Interviewer: The target is the bacterial regulatory protein RecX: MQVVNINYSKSKEVFEVVFEDETRLLLNYNIFEKYKVSVDMDFSEAEILEMKYFSDIERAKSRAINYISGKLKTKYEVRLKLKENGFAEDIIDEVLDILEKEEYLNDRVYCEIFIEDKKN

The starting minibinder is: MEVFTVSEIIQFFMKNHDLSPEIAEKIFQIAVLSKKKGKRKITITIEDDDGTYEYEFDLDDGGNFKKIIIIQ

Predicted starting complex, target first:
């Protein structure tokens, strides 16, 4: 599938990659640069799906981290926020797992801090 | 008609769309690389919170760019 045009969306912080069949792929800067996307390049369906998957993961993770910053959140609260932003359930599941492994989320720690704040 | 250097165009995008230098430079680079052979016009499209902006630049013989055309 050949790239015929590339636009930029500031509101979504993505490059909009337009293919010859008029389908559109939204890529963040990191994935756009990693795959060196340019007009007239040809990508397989598998490559397009791979770019979309990794870009969606990074975008959803960034949105979740911004939502978490400054105030603790549960995994459920983060899931609802990412659903509101339009991410697919499989992307959200992966992002929540990543955030928990990287210690941005811990529902047990959330409960411990919440109870401690209420004691005083 | 206003004439712009590449640096002035990049700074224009940074200020008017609150873009990092890295993104503004990349947008311009893509537009230059996407220009049709034999044509001197460069078109850049940026979607922002308040609308879609389409900028058109004419490359002159001195390597400078003429007047921005804004379409929303």
């Amino acid at each position: 599938m050949q790239v015929v045009n590339i636009n930029y969306s500031k509101s979504k912080e993505v490059f909009e990659v337009v293919f010859e069949d008029e389908t559109r792929l939204l890529l963040n800067y990191n994935i756009f640069e990693k795959y060196k996307v340019s007009v007239d390049m040809d990508f397989s369906e598998a490559e397009i799906l791979e770019m979309k998957y990794f870009s969606d993961i990074e975008r959803a993770k960034s949105r979740a981290i911004n939502y978490i910053s400054g105030k603790l959140k549960t995994k459920y609260e983060v899931r609802l926020k990412l659903k509101e932003n339009g991410f697919a359930e499989d992307i959200i599941d992966e992002v929540l797992d990543i955030l928990e492994k990287e210690e941005y989320l811990n529902d047990r720690v959330y409960c411990e801090i919440f109870i401690e704040d209420k004691k005083n | 008609m206003e004439v712009f250097t590449v640096s002035e165009i990049i700074q224009f995008f940074m200020k008017n769309h609150d873009l990092s230098p890295e993104i503004a430079e990349k947008i311009f680079q893509i537009a230059v690389l996407s220009k049709k052979k034999g044509k001197r016009k460069i078109t850049i499209t940026i979607e922002d919170d308040d609308g879609t902006y389409e900028y058109e630049f004419d490359l002159d013989d001195g390597g400078n760019f003429k007047k921005i055309i804004i379409i929303q």

Designer: Every structure and binding outcome here is a computed prediction, with no experiment behind it.

Interviewer: Start with the binder swaps E22→V, K26→N and D48→L. On the target, E22 hydrogen-bonds to Y29, K26 lies against F15, Y29 and F32 and salt-bridges E33, and D48 touches K10. Would this candidate bind less well?

Designer: Yes, far less well in the prediction, with no reliable placement on the target. Shortening helix residues 22 and 26 may cost support, but D48 changes too. The starting design remains the current lead.

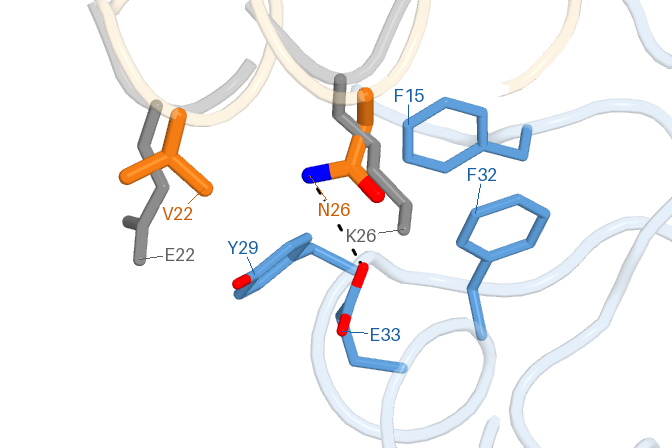
K26→N and E22→V near target F15, Y29, F32 and E33, with old side chains gray, new ones orange and target residues blue. Here and below, any dashes link polar atoms that lie close in one sampled model; the text goes by what most predictions agree on, which may be fewer bonds.

Interviewer: Next come D18→N, E22→K and K26→E. D18's backbone hydrogen-bonds to target K10, and the other two sit as before. Is binding increased, decreased or unchanged?

Designer: Predicted binding increases, making this the current lead. N18 keeps the backbone bond, K22 rests on target Y29, and E26 touches target F15 and F32, though uncomfortably near the like-charged E33. The likelier benefit lies elsewhere: binder K37 and K39 gain polar contacts with target S38, V39 and D40.

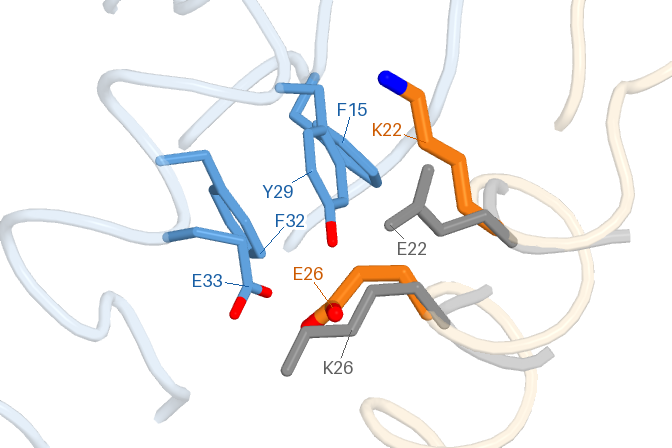
K26→E and E22→K beside target F15, Y29, F32 and E33.

Interviewer: Consider L19→E, I23→F and D48→V. On the target, L19 contacts Y8 and K10, I23 contacts Y8, F15 and Y29, and D48 touches K10. Is this a gain of binding?

Designer: No, the predicted loss is large, and no dependable pose emerges. Perhaps the target's aromatic patch disfavors a charge at 19 or a bulky ring at 23.

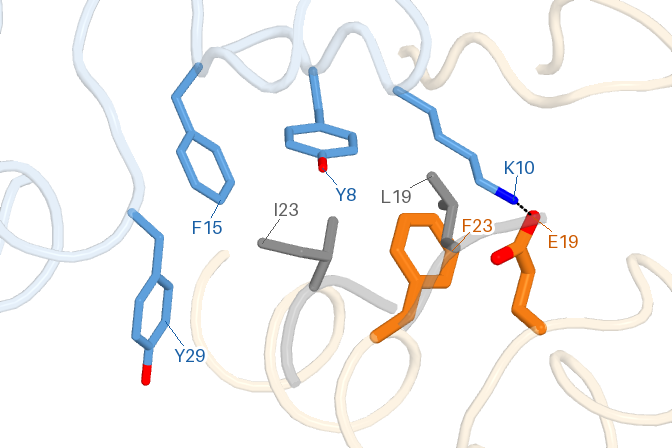
I23→F and L19→E with target Y8, K10, F15 and Y29.

Interviewer: Take L33→V, T45→G and I46→T. L33 and I46 graze target S38 and Y8, while T45 bonds to target N7 and pairs backbones with Y8. Would binding be weaker?

Designer: Much weaker, as modelled, with no trustworthy pose. Glycine is flexible and may loosen the strand that pairs with the target.

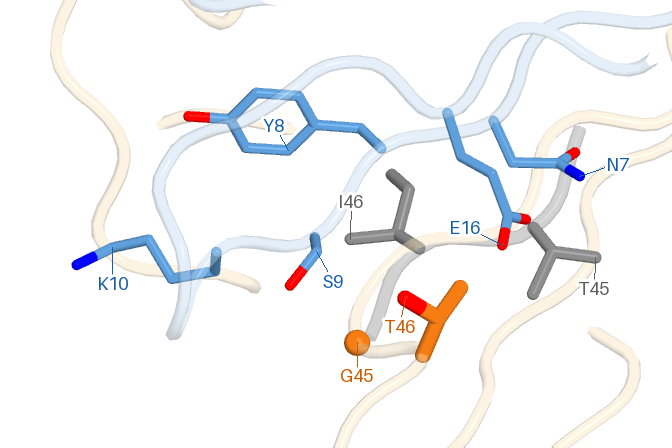
T45→G and I46→T overlaid on the earlier pose, near target N7, Y8 and S9.

Interviewer: How would you classify K22→E, K37→R and K39→R? On the target, K22 touches Y29, K37 hydrogen-bonds to S38 and V39's backbone, and K39 salt-bridges D40.

Designer: Essentially unchanged in the prediction, so the current lead stays. E22 still touches target Y29, R37 bonds to the backbone at V39 and D40, and R39 keeps the salt bridge. Arginine seems to do lysine's job here.

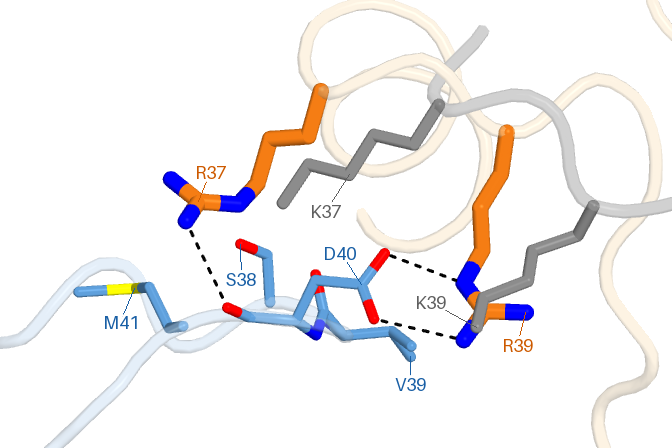
K37→R and K39→R beside target S38, V39, D40 and M41.

Interviewer: Do K22→Y, T45→I and E47→H gain binding? On the target, K22 touches Y29, T45 holds N7 and Y8, and E47 pairs backbones with Y8 and K10 while hydrogen-bonding to S9 and S11.

Designer: No, predicted binding falls sharply and the placement becomes uncertain. Histidine may be unable to reproduce glutamate's bonds to the serines, although the other swaps could contribute.

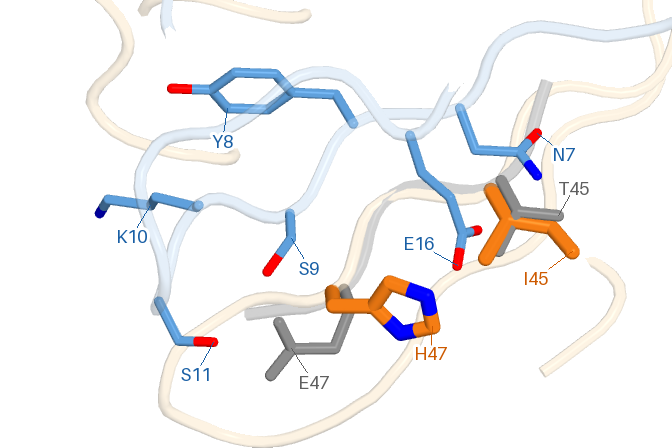
E47→H and T45→I along target N7, Y8, S9, K10 and S11.

Interviewer: Now I30→V, K37→Y and E47→Q. On the target, I30 nestles against I6, F15 and F32, K37 bonds to S38 and V39, and E47 to both serines. Would this bind less well?

Designer: Yes, the prediction is weaker. V30 gains a backbone bond to target S38 but loses F15, Y37 trades its hydrogen bonds for contact with M41, and Q47 keeps only the backbone pairing. These losses probably add up.

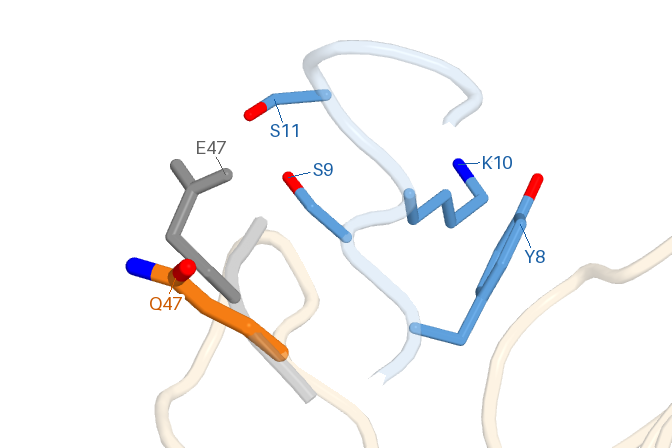
E47→Q facing target Y8, S9, K10 and S11.

Interviewer: What is the effect of K22→Y, S34→V and I44→Q? K22 lies on target Y29, while S34 just brushes target V39, and I44 target I6 and N7.

Designer: A large predicted decrease, without a credible pose. Those light contacts don't explain it, though a polar residue at 44 might unsettle the binder's own packing.

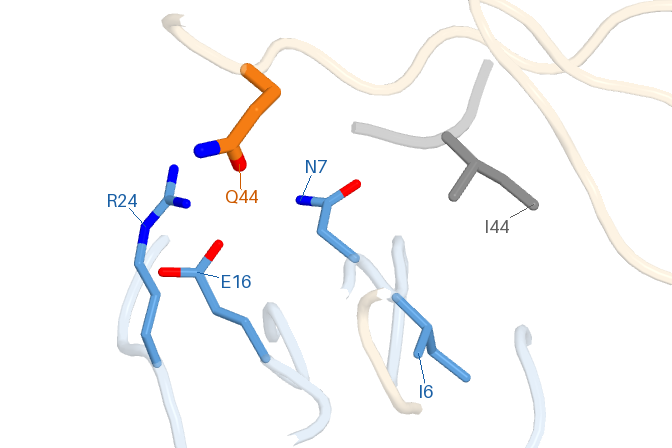
I44→Q overlaid on the earlier pose, near target I6 and N7.

Interviewer: Would E26→A, S34→A and I44→V count as a gain? E26 touches target F15 and F32, close to E33, and the other two make only glancing contact.

Designer: Yes, predicted binding improves, and this becomes the current lead. A26 sits against target F15 and Y29, A34 makes no steady contact, and V44 remains marginal. Binder L33 and K39 also settle against target S38 and V39. Removing the repulsion with E33 plausibly helps, as may alanine's preference for helices.

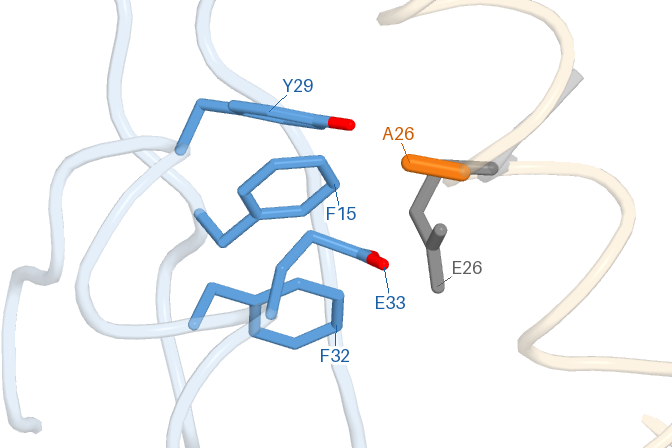
E26→A among target F15, Y29, F32 and E33.

Interviewer: Consider I42→Y, I46→F and E47→D. On the target, I42 contacts V39, I46 grazes Y8, and E47 holds the strand and serines. Would binding weaken?

Designer: Yes, greatly, according to the model. Y42 adds hydrogen bonds to target N5 and I6, F46 reaches Y8 and K10, and D47 keeps its bonds. However, binder L19 loses target Y8, and K37 its bond to S38. The contacts hardly explain so large a drop, but the new rings may crowd the binder.

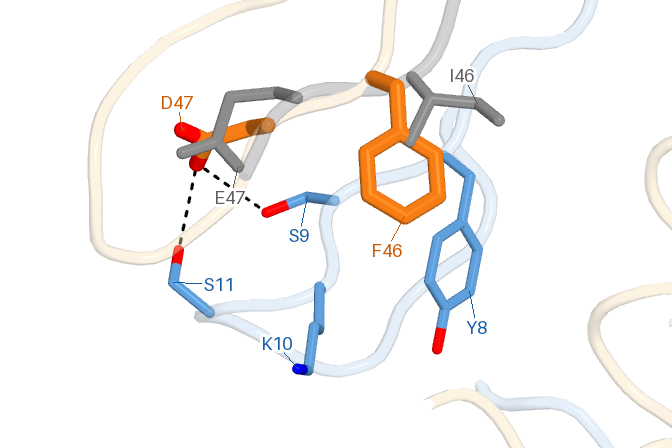
E47→D and I46→F beside target Y8, S9, K10 and S11.

Interviewer: Classify K39→N, T43→I and V44→S. K39 touches target V39 and salt-bridges D40, while T43 and V44 skim the target's strand from N5 to N7.

Designer: Predicted binding is strongly decreased, although N39, I43 and S44 hydrogen-bond to target D40, N5 and I6 respectively. The salt bridge is gone, and serine at 44 may weaken the binder's strand, but neither cause is isolated.

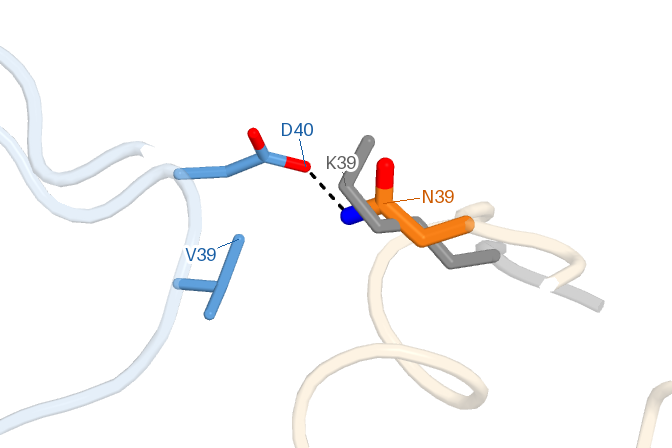
K39→N next to target V39 and D40.

Interviewer: Is there a gain from K22→I, I46→V and E47→D? On the target, K22 touches Y29, I46 brushes Y8, and E47 bonds to S9 and S11.

Designer: No, a predicted loss. I22 and V46 keep similar contacts, and binder D48 gains a salt bridge to target K10, but D47 drops both serine bonds. Aspartate made them in the earlier candidate, so its shorter reach may simply be less dependable.

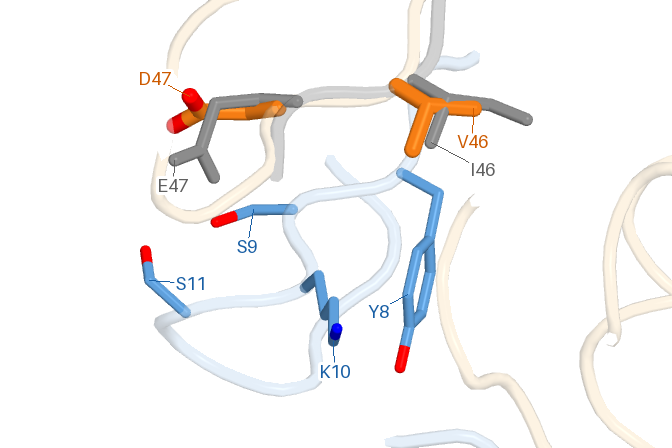
E47→D and I46→V near target Y8, S9, K10 and S11.

Interviewer: Take K22→Y, I30→V and L33→F. On the target, K22 meets Y29, I30 meets I6, F15 and F32, and L33 meets S38. Would this bind less well?

Designer: Yes, far less well in the model. Y22 stays on target Y29 and F33 adds M41, but V30 keeps only I6, and binder K37 loses its bond to S38. Both valine candidates lose F15, suggesting that valine underfills this hydrophobic patch.

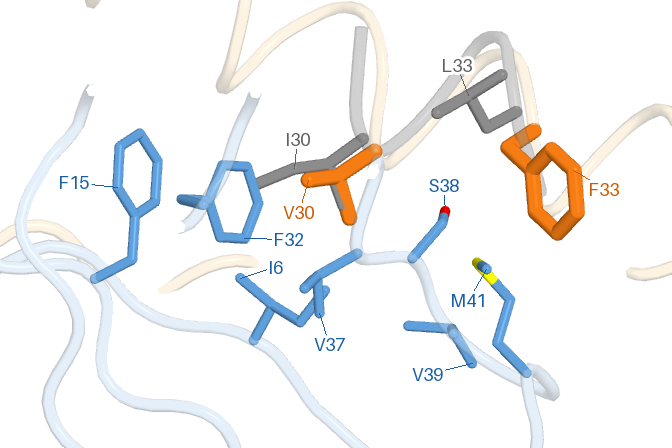
I30→V and L33→F with target I6, F15, F32, S38 and M41.

Interviewer: Which way does binding go with L19→E, I30→Q and T45→D? On the target, L19 touches Y8 and K10, I30 covers the hydrophobic patch, and T45 holds N7 and Y8.

Designer: Steeply down, as computed, with no convincing pose. Polar groups at 19 and 30 are probably costly to bury, and aspartate generally suits strands poorly.

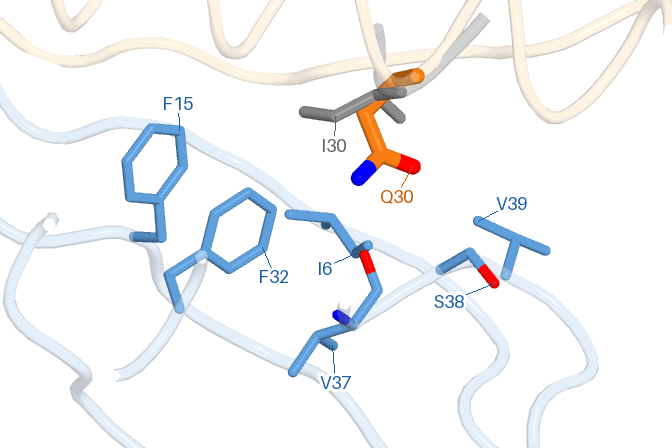
I30→Q overlaid on the earlier pose, facing target I6, F15 and F32.

Interviewer: Do F13→I, K39→H and T45→L gain binding? F13 has no steady target contact, K39 salt-bridges target D40, and T45 bonds to target N7 through side chain and backbone while pairing with Y8.

Designer: Yes, a predicted gain, giving a new current lead. I13 stays off the interface, H39 hydrogen-bonds to target D40, and L45 keeps the backbone bonds and packing against N7. The contacts don't explain the improvement, but the salt bridge and threonine's hydroxyl appear dispensable.

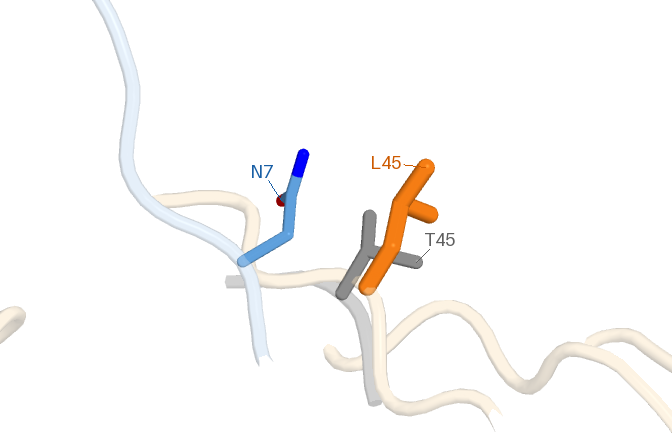
T45→L against target N7.

Interviewer: Consider N18→D, K22→E and K37→R. On the target, N18 grazes K10, K22 touches Y29, and K37 bonds to S38 and V39 and touches D40. Would binding be weaker?

Designer: No, it is predicted to be about the same, so the current lead stays. D18 salt-bridges target K10 and E22 still touches Y29, while R37 keeps only its contact with D40. The gain and losses may cancel.

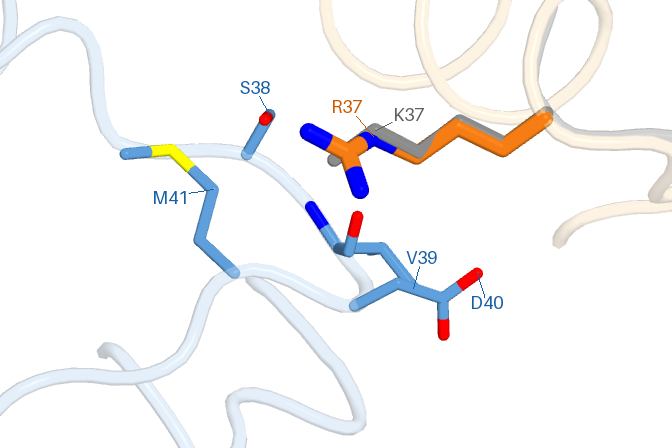
K37→R beside target S38, V39, D40 and M41.

Interviewer: Which design is best overall?

Designer: The current lead, carrying F13→I, D18→N, E22→K, K26→A, S34→A, K39→H, I44→V and T45→L. It has a confident modelled interface and is predicted to bind far better than the start: MEVFTVSEIIQFIMKNHNLSPKIAEAIFQIAVLAKKKGHRKITVLIEDDDGTYEYEFDLDDGGNFKKIIIIQ

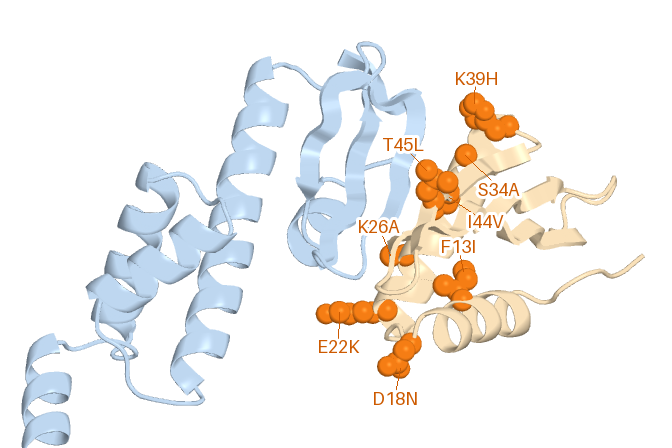
The final complex, with the target pale blue, the binder pale orange and changed side chains as orange spheres.

Interviewer: What does this target want from a binder?

Designer: The predictions favor a strand and a helix working together. Binder positions 45 and 47 pair backbones with target N7, Y8 and K10, with leucine or threonine at 45 and glutamate at 47 to reach S9 and S11. On the helix, I23, a small A26, I27 and I30 cover the hydrophobic surface of target I6, Y8, F15, Y29 and F32, with L19 nearby against K10. Position 22 accepts lysine or glutamate. The target's S38 to D40 loop suits hydrogen-bond donors: lysine or arginine at binder 37, and histidine, lysine or arginine at 39.

The predictions disfavor a smaller or polar residue at 30, glutamate at 19, tyrosine at 22, polar residues at 44, glycine, aspartate or isoleucine at 45, and replacing E47. Because the swaps come in groups, each of these preferences is an inference.